Engineer: This patch of the target is a mixed surface: exposed tryptophans and prolines sit among lysines, arginines and acidic residues. How does a small helical protein cover the greasy parts and still satisfy the charges? The target is the actinomycete phosphohistidine phosphatase, an enzyme that removes phosphate from histidine.
Target sequence: MTSPNDPPRRTLLLARHAKSKWGLDVDDHDRPLSGRGRRDGVAIGEFLTGNGYKPDVVISSTATRARQTWERAVAGGAVARDVRYDDRIYEAWSGALVKLVRRLPEDAETVLLIGHSPGIPDLVRLLAGRRGKKKAWTRLEAKFPTSGLAILHSDHDWADVDPGTAELSDFVVPRGSD
The binder is a 70-residue minibinder.
Starting design: QPTFEEMLEGFRPYVESDYDEEELPDEKAINKFFDQLYKIFLRFAKKNGIDPTPEQLEELEEMLEEVRSQ

Co-folded model of the target and the binder:
């Protein structure tokens, strides 16, 4: 339990975008979700809603596949107070993503970040440093696929987030029905 | 700041995860998939301050060919 002067417990949801379509004549930034990815995006929304996650802020890469992942999550019932798109997430390494996390608004207790590989999986490892639930780490280390969602908690202000200041509480891969 | 080798090793499992030969209708589509990944990697390297040497580019090409041949 925190005191009135301690930062609130933070929840950071780190997601890879859902499965994208290949073989189109489009720039990579603009590649859309596949049919599977659209169904999985809905499943992400169903997971968030079913588990009571209502992000204060969603921050997504500007890539079409990331925008569409959030759009499909909304179709699955996801709600958020504020949704932002940031091109610094597109093709970002985990070090750049940490800087973005440190600039998150301090009034946001729950944040969803939607990005890409390898940045998102590496960010989980950087922030949590193997802390958290062993079963979640086992699943994450086996594979972090598209639509993979890591749930991290921290007792630090966003500005004070450093390597090892969070813990991995869960790792899930919501999948839509065929 | 990642090294080229760290970037290459981190990239490989995501190429493996995204490569689905059954979703790619012919050899032309497969060639385009790998051409796009090659370009994606180079943009990623540039954004992180890495200018690959010709030898490093050969390593990238070899990794992509290994995934393609699996």
């Amino acid at each position: 339990m925190t005191s009135p002067n301690d930062p609130p417990r933070r929840t950071l949801l780190l997601a890879r975008h859902a499965k994208s379509k290949w073989g189109l004549d489009v720039d990579d930034h603009d590649r859309p979700l596949s049919g599977r990815g659209r169904r999985d995006g809905v499943a992400i929304g169903e997971f968030l809603t079913g588990n009571g996650y209502k992000p204060d802020v969603v921050i997504s890469s500007t890539a079409t596949r990331a925008r569409q992942t959030w759009e499909r999550a909304v179709a699955g019932g996801a709600v958020a107070r504020d949704v932002r798109y940031d091109d610094r997430i597109y093709e970002a390494w985990s070090g750049a993503l940490v800087k973005l996390v440190r600039r998150l608004p301090e009034d946001a207790e729950t944040v969803l970040l939607i990005g890409h590989s390898p940045g998102i999986p590496d960010l989980v490892r950087l922030l949590a440093g193997r802390r958290g639930k062993k079963k979640a780490w086992t699943r994450l280390e086996a594979k972090f696929p598209t639509s993979g969602l890591a749930i991290l908690h921290s007792d630090h202000d966003w500005a004070d987030v450093d390597p090892g200041t969070a813990e991995l509480s869960d790792f899930v891969v919501p999948r839509g029905s065929d | 700041q990642p090294t080229f080798e760290e970037m290459l090793e981190g990239f490989r499992p995501y190429v493996e995860s995204d490569y689905d030969e059954e979703e790619l209708p012919d050899e032309k589509a497969i060639n385009k998939f790998f051409d796009q990944l090659y370009k994606i990697f180079l943009r990623f390297a540039k954004k992180n301050g890495i200018d690959p040497t010709p030898e490093q580019l050969e390593e990238l090409e070899e990794m992509l060919e290994e995934v393609r041949s699996q």

Analyst: One caution first: every structure and binding effect we discuss is computed, and none has been measured. In the starting model, binder F33, Q36, L37 and I40 on helix 2 cover target W22, while P2, M7 and F44 reach target W93. Around them, binder D18 pairs with target R16, E23 with K19, and R43 with D28 and E91.

Engineer: The first design carries E to M at position 6, on helix 1. Does it strengthen binding to the target?

Analyst: No, predicted binding stays about the same, so the starting design remains the parent. E6 only grazes target W93, and M6 makes no lasting contact. Binder N48 picks up packing on W93, but the change is small overall, probably because position 6 had little to lose.

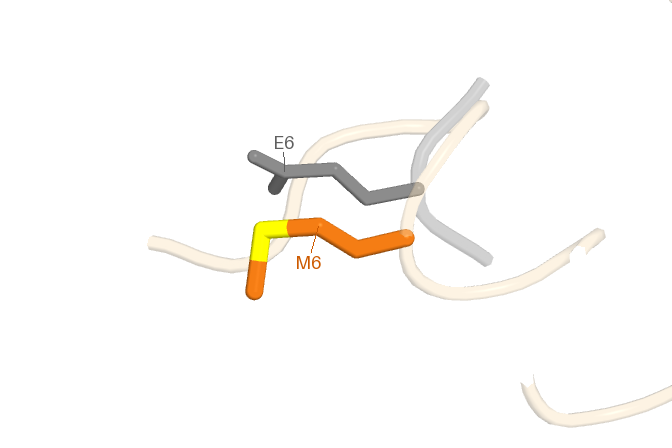
Close-up of E to M at position 6, with the old side chain in gray, the new one in orange and no target residue close enough to be drawn. Dashes in these pictures mark polar contacts in a single prediction; the text goes by what most predictions agree on, which may be fewer bonds.

Engineer: Next is a double mutation on helix 2: Q to E at position 36 and N to W at position 48. Where does it land relative to the parent?

Analyst: Above it, by prediction, and it becomes the new parent. N48 merely brushes target E91 and W93. W48 packs on A92, W93 and A96, and its side chain hydrogen-bonds to the backbone of E91. Meanwhile position 36 loosens its hold on W22, and M7 and Y14 lose their contacts with W93 and R16. The broad aromatic surface at 48 is a likely contributor, but this pair alone can't separate the two mutations.

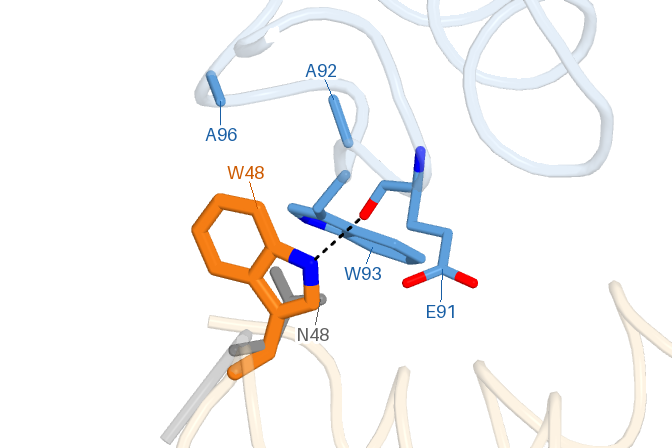
Close-up of N to W at position 48, with target residues E91, A92, W93 and A96.

Engineer: Now two neighbors on helix 1: G to A at position 10 and F to W at position 11. Is binding impaired?

Analyst: Not at all; it's predicted to improve, and this design becomes the parent. G10 sits loosely near target S117 and P118, whereas A10 packs on W93 and P118. F11 has no lasting contact, and W11 packs on P118. Binder Y14 also gains P118, P121 and F144, though D18 gives up W22. Added nonpolar surface against the proline probably helps, with the credit shared between the two mutations.

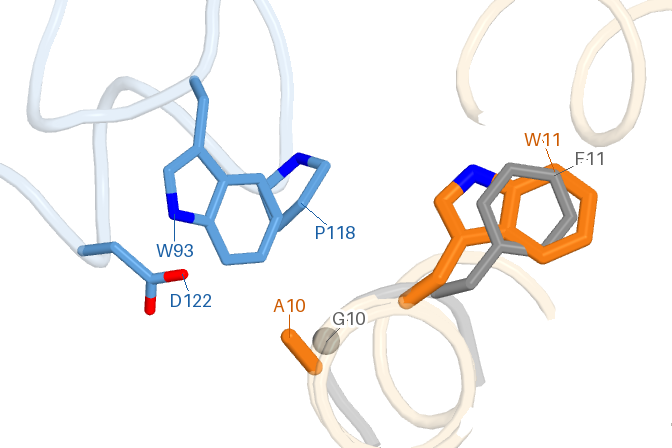
Close-up of G to A at position 10 and F to W at position 11, with target residues W93, P118 and D122.

Engineer: The next design changes the loop between the helices: L to F at position 24 and D to T at position 26. Is the effect on binding an increase, a decrease or no change?

Analyst: An increase, as modelled, so the parent now carries F24 and T26. The contacts don't explain it. Position 24 stays at the edge of target W22 before and after, position 26 touches nothing in either version, and F44 even loses its packing on A92. Neither mutation can be given the credit.

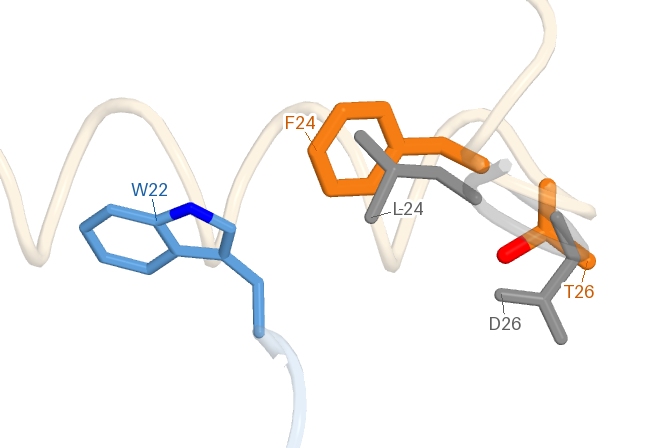
Close-up of L to F at position 24 and D to T at position 26, with target residue W22.

Engineer: Back to helix 1, with E to K at position 9. How does it rank against the parent?

Analyst: Level with it in predicted binding, so the parent stays. This reverses a charge, yet neither E9 nor K9 has a steady contact with the target. The side chain is probably too far from the interface for its charge to matter much.

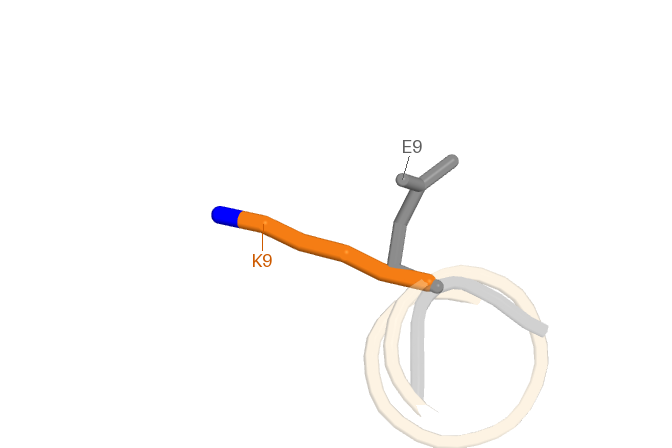
Close-up of E to K at position 9, with no target residue close enough to be drawn.

Engineer: Then W to F at position 11 together with F to R at position 44. Verdict?

Analyst: Detrimental, according to the prediction; the parent is kept. F11 loses the packing W11 had on target P118. R44 still packs on E91, and adds a salt bridge to it and a hydrogen bond to the backbone of S117, but it also sits near R65, another positive charge. Binder S17 drops K143 as well. The new polar contacts evidently don't make up for the losses, though the pair doesn't show which mutation costs more.

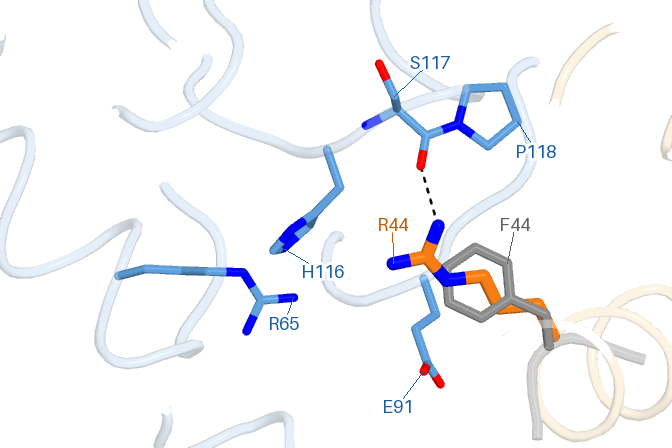
Close-up of F to R at position 44, with target residues R65, E91, H116, S117 and P118.

Engineer: What about L to M at position 37, in the middle of helix 2? Does that strengthen binding?

Analyst: Yes, the model expects stronger binding, and M37 joins the parent. Both L37 and M37 pack on target W22, so the direct contact looks much the same. The visible gains are elsewhere: binder E21 now packs on T146 and hydrogen-bonds to its side chain and backbone. Against that, E23 loses its salt bridge with K19 and Y14 loses P121. Why a swap at 37 should bring this about isn't clear from the contacts.

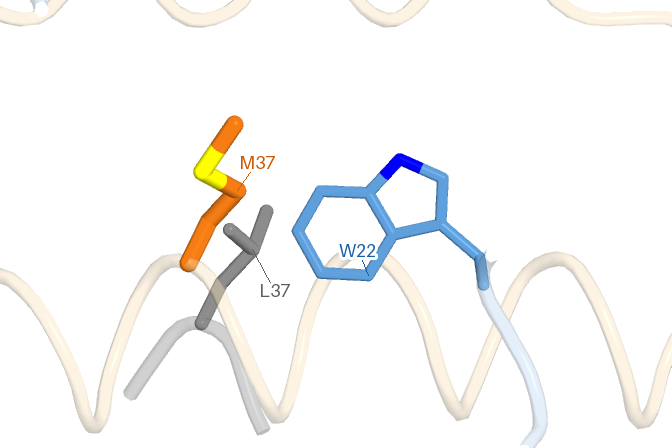
Close-up of L to M at position 37, with target residue W22.

Engineer: The next design has W to N at position 48. Where does it land?

Analyst: Far below the parent in predicted binding, so W48 stays. N48 keeps none of the tryptophan's contacts: the packing on target A92, W93 and A96 goes, and so does the hydrogen bond to the backbone of E91. M7 returns to W93 and I40 gains E91, without rescuing the design. A small polar side chain probably can't cover this nonpolar patch.

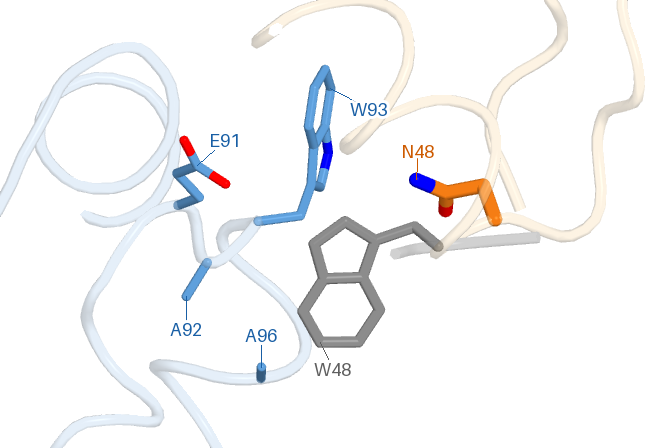
Close-up of W to N at position 48, with target residues E91, A92, W93 and A96.

Engineer: Now Q to W at position 1 with E to Y at position 36. Is binding impaired?

Analyst: Yes, severely, by prediction, and the parent is unchanged. On paper both residues gain: W1 packs on target W93, and Y36 stays on W22 while hydrogen-bonding to D28 and R31. But M37 loses W22, and R43 loses its salt bridge with D28. The newcomers may be displacing better contacts; which one is to blame remains open.

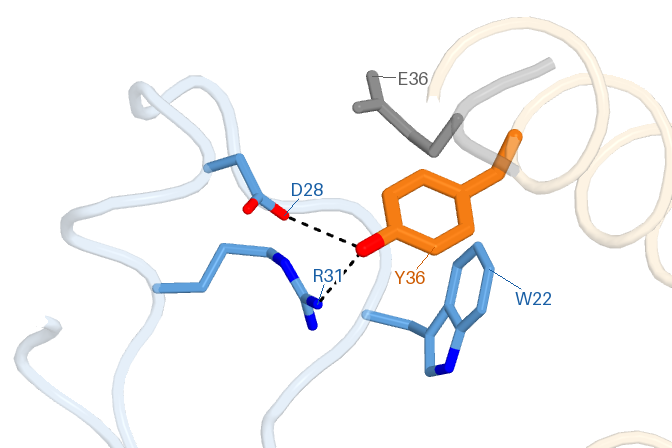
Close-up of E to Y at position 36, with target residues W22, D28 and R31.

Engineer: Position 48 again, this time W to F. Increased, decreased or unchanged?

Analyst: Decreased, and by a large margin in the model; the parent keeps W48. F48 still packs on target W93 but loses A92, A96 and the hydrogen bond to the E91 backbone. P2, A10 and S17 also lose contacts. Phenylalanine is aromatic, but it is smaller and its side chain can't hydrogen-bond, which probably accounts for part of the drop.

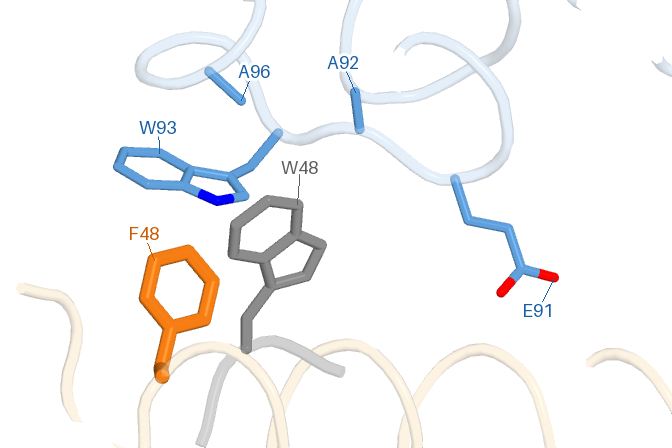
Close-up of W to F at position 48, with target residues E91, A92, W93 and A96.

Engineer: Then P to H at position 2 and E to L at position 22. How does this design rank?

Analyst: Far below the parent in expected binding, so neither mutation is carried forward. H2 loses the packing P2 had on target W93. L22 still packs on W22 but no longer hydrogen-bonds to it, as leucine's side chain has no polar group. A10 also comes off P118. The two losses arrive together, so their shares are unknown.

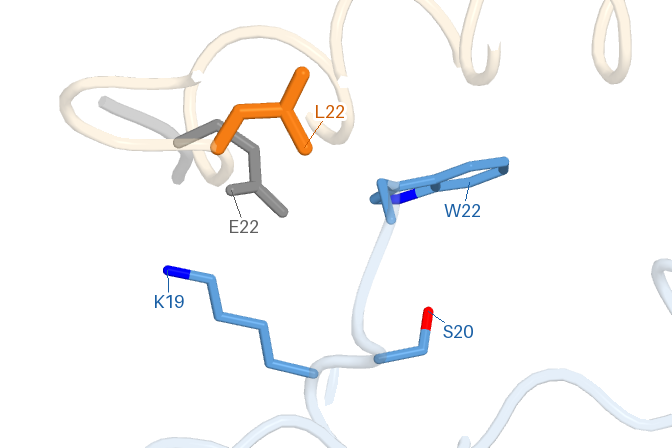
Close-up of E to L at position 22, with target residues K19, S20 and W22.

Engineer: Next, Y to E at position 14, on helix 1. Verdict?

Analyst: Strongly detrimental, as predicted; Y14 stays in the parent. Y14 packs on target S117 and P118, while E14 offers only a hydrogen bond to S117. A10 loses P118 too, and E21 loses its packing on T146 and its hydrogen bond to that residue's backbone. A charged side chain is likely a poor substitute for an aromatic ring beside a proline.

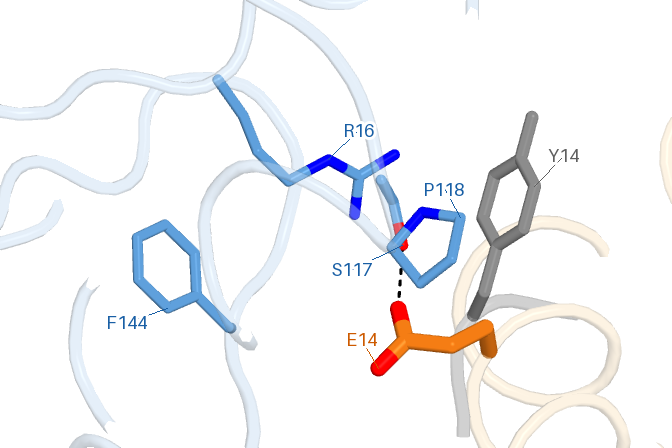
Close-up of Y to E at position 14, with target residues R16, S117, P118 and F144.

Engineer: Now E to I at position 21 and R to P at position 43. Does this strengthen binding?

Analyst: No, predicted binding gets much weaker, and the parent holds. In the parent, E21 forms a salt bridge with target R175 and contacts P145 and T146, while R43 forms salt bridges with D28 and E91. The variant gives no reliable placement on the target, so its new contacts can't be read. Both replacements remove a charge that was paired, a plausible reason for the drop, but the mutations aren't separated.

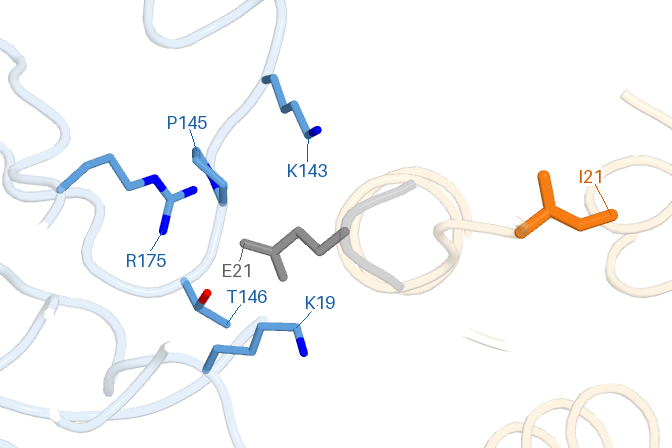
Close-up of E to I at position 21, with the variant laid onto the earlier design's pose and target residues K19, K143, P145, T146 and R175.

Engineer: Position 7 on helix 1 is next, M to L. Where does it land?

Analyst: Above the parent, by prediction, and L7 is carried forward. M7 has no steady contact in the parent, whereas L7 packs on target W93. Binder D20 also gains a salt bridge with K143, and K32 packs on G23. Leucine's compact nonpolar side chain seems to suit the tryptophan here.

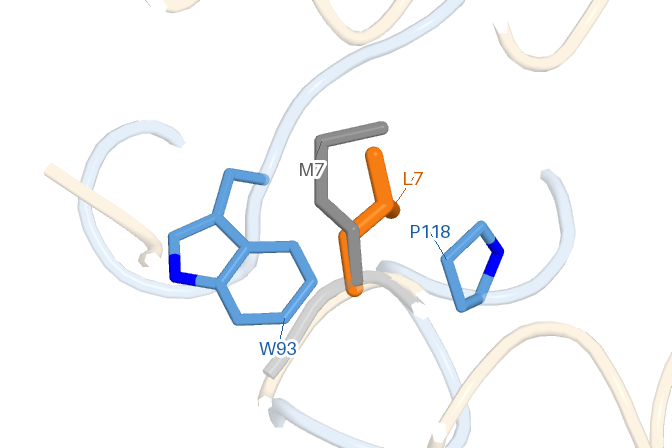
Close-up of M to L at position 7, with target residues W93 and P118.

Engineer: And the same position with L to G?

Analyst: Binding is impaired, and heavily, in the model; L7 stays. G7 has no side chain to place on target W93, and the whole binder shifts. P2 loses W93, A10 loses P118 and S17 loses K143, while Y14 picks up P121, D122 and R125. Losing that nonpolar anchor probably contributes to the shift.

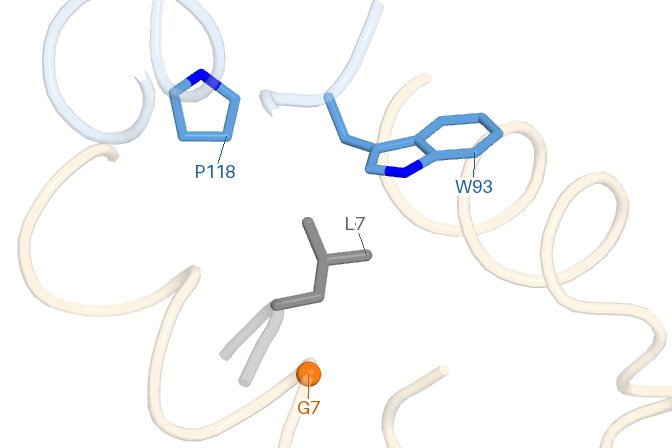
Close-up of L to G at position 7, with target residues W93 and P118.

Engineer: So which design is the overall best?

Analyst: The parent with L7, predicted to bind far better than the starting design. It combines L7, A10, W11, F24, T26, E36, M37 and W48.
Final design: QPTFEELLEAWRPYVESDYDEEEFPTEKAINKFFDEMYKIFLRFAKKWGIDPTPEQLEELEEMLEEVRSQ

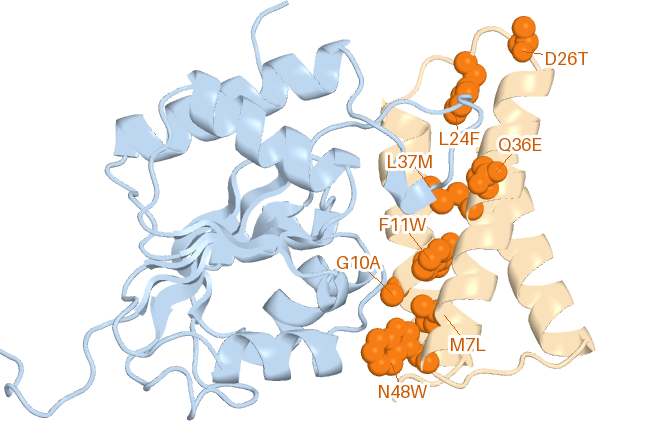
The whole final complex, with the target in pale blue, the binder in pale orange and the side chains that differ from the start as orange spheres.

Engineer: What does this target want from a binder?

Analyst: The predictions favor a nonpolar clamp with charges around it. The clearest position is 48: tryptophan fits against target A92, W93 and A96, and both asparagine and phenylalanine cost a great deal. Position 7 wants a nonpolar side chain on W93, with leucine favored over methionine and glycine to be avoided. Position 14 favors tyrosine over glutamate beside S117 and P118.

Other lessons are less certain because mutations came in pairs. Alanine at 10 and tryptophan at 11 look good together against P118. Keeping P2 and E22, E21 and R43, and F44 is the safer course, since the pairs that altered them all did worse. At 36, glutamate sits in the best design, and tyrosine arrived in a pair that failed badly. Methionine at 37 is favored on W22, and F24 with T26 helps for reasons the contacts don't show. Positions 6 and 9 tolerate change, so they offer little leverage. Above all, the predictions warn against trading a well-packed nonpolar contact for a new polar one.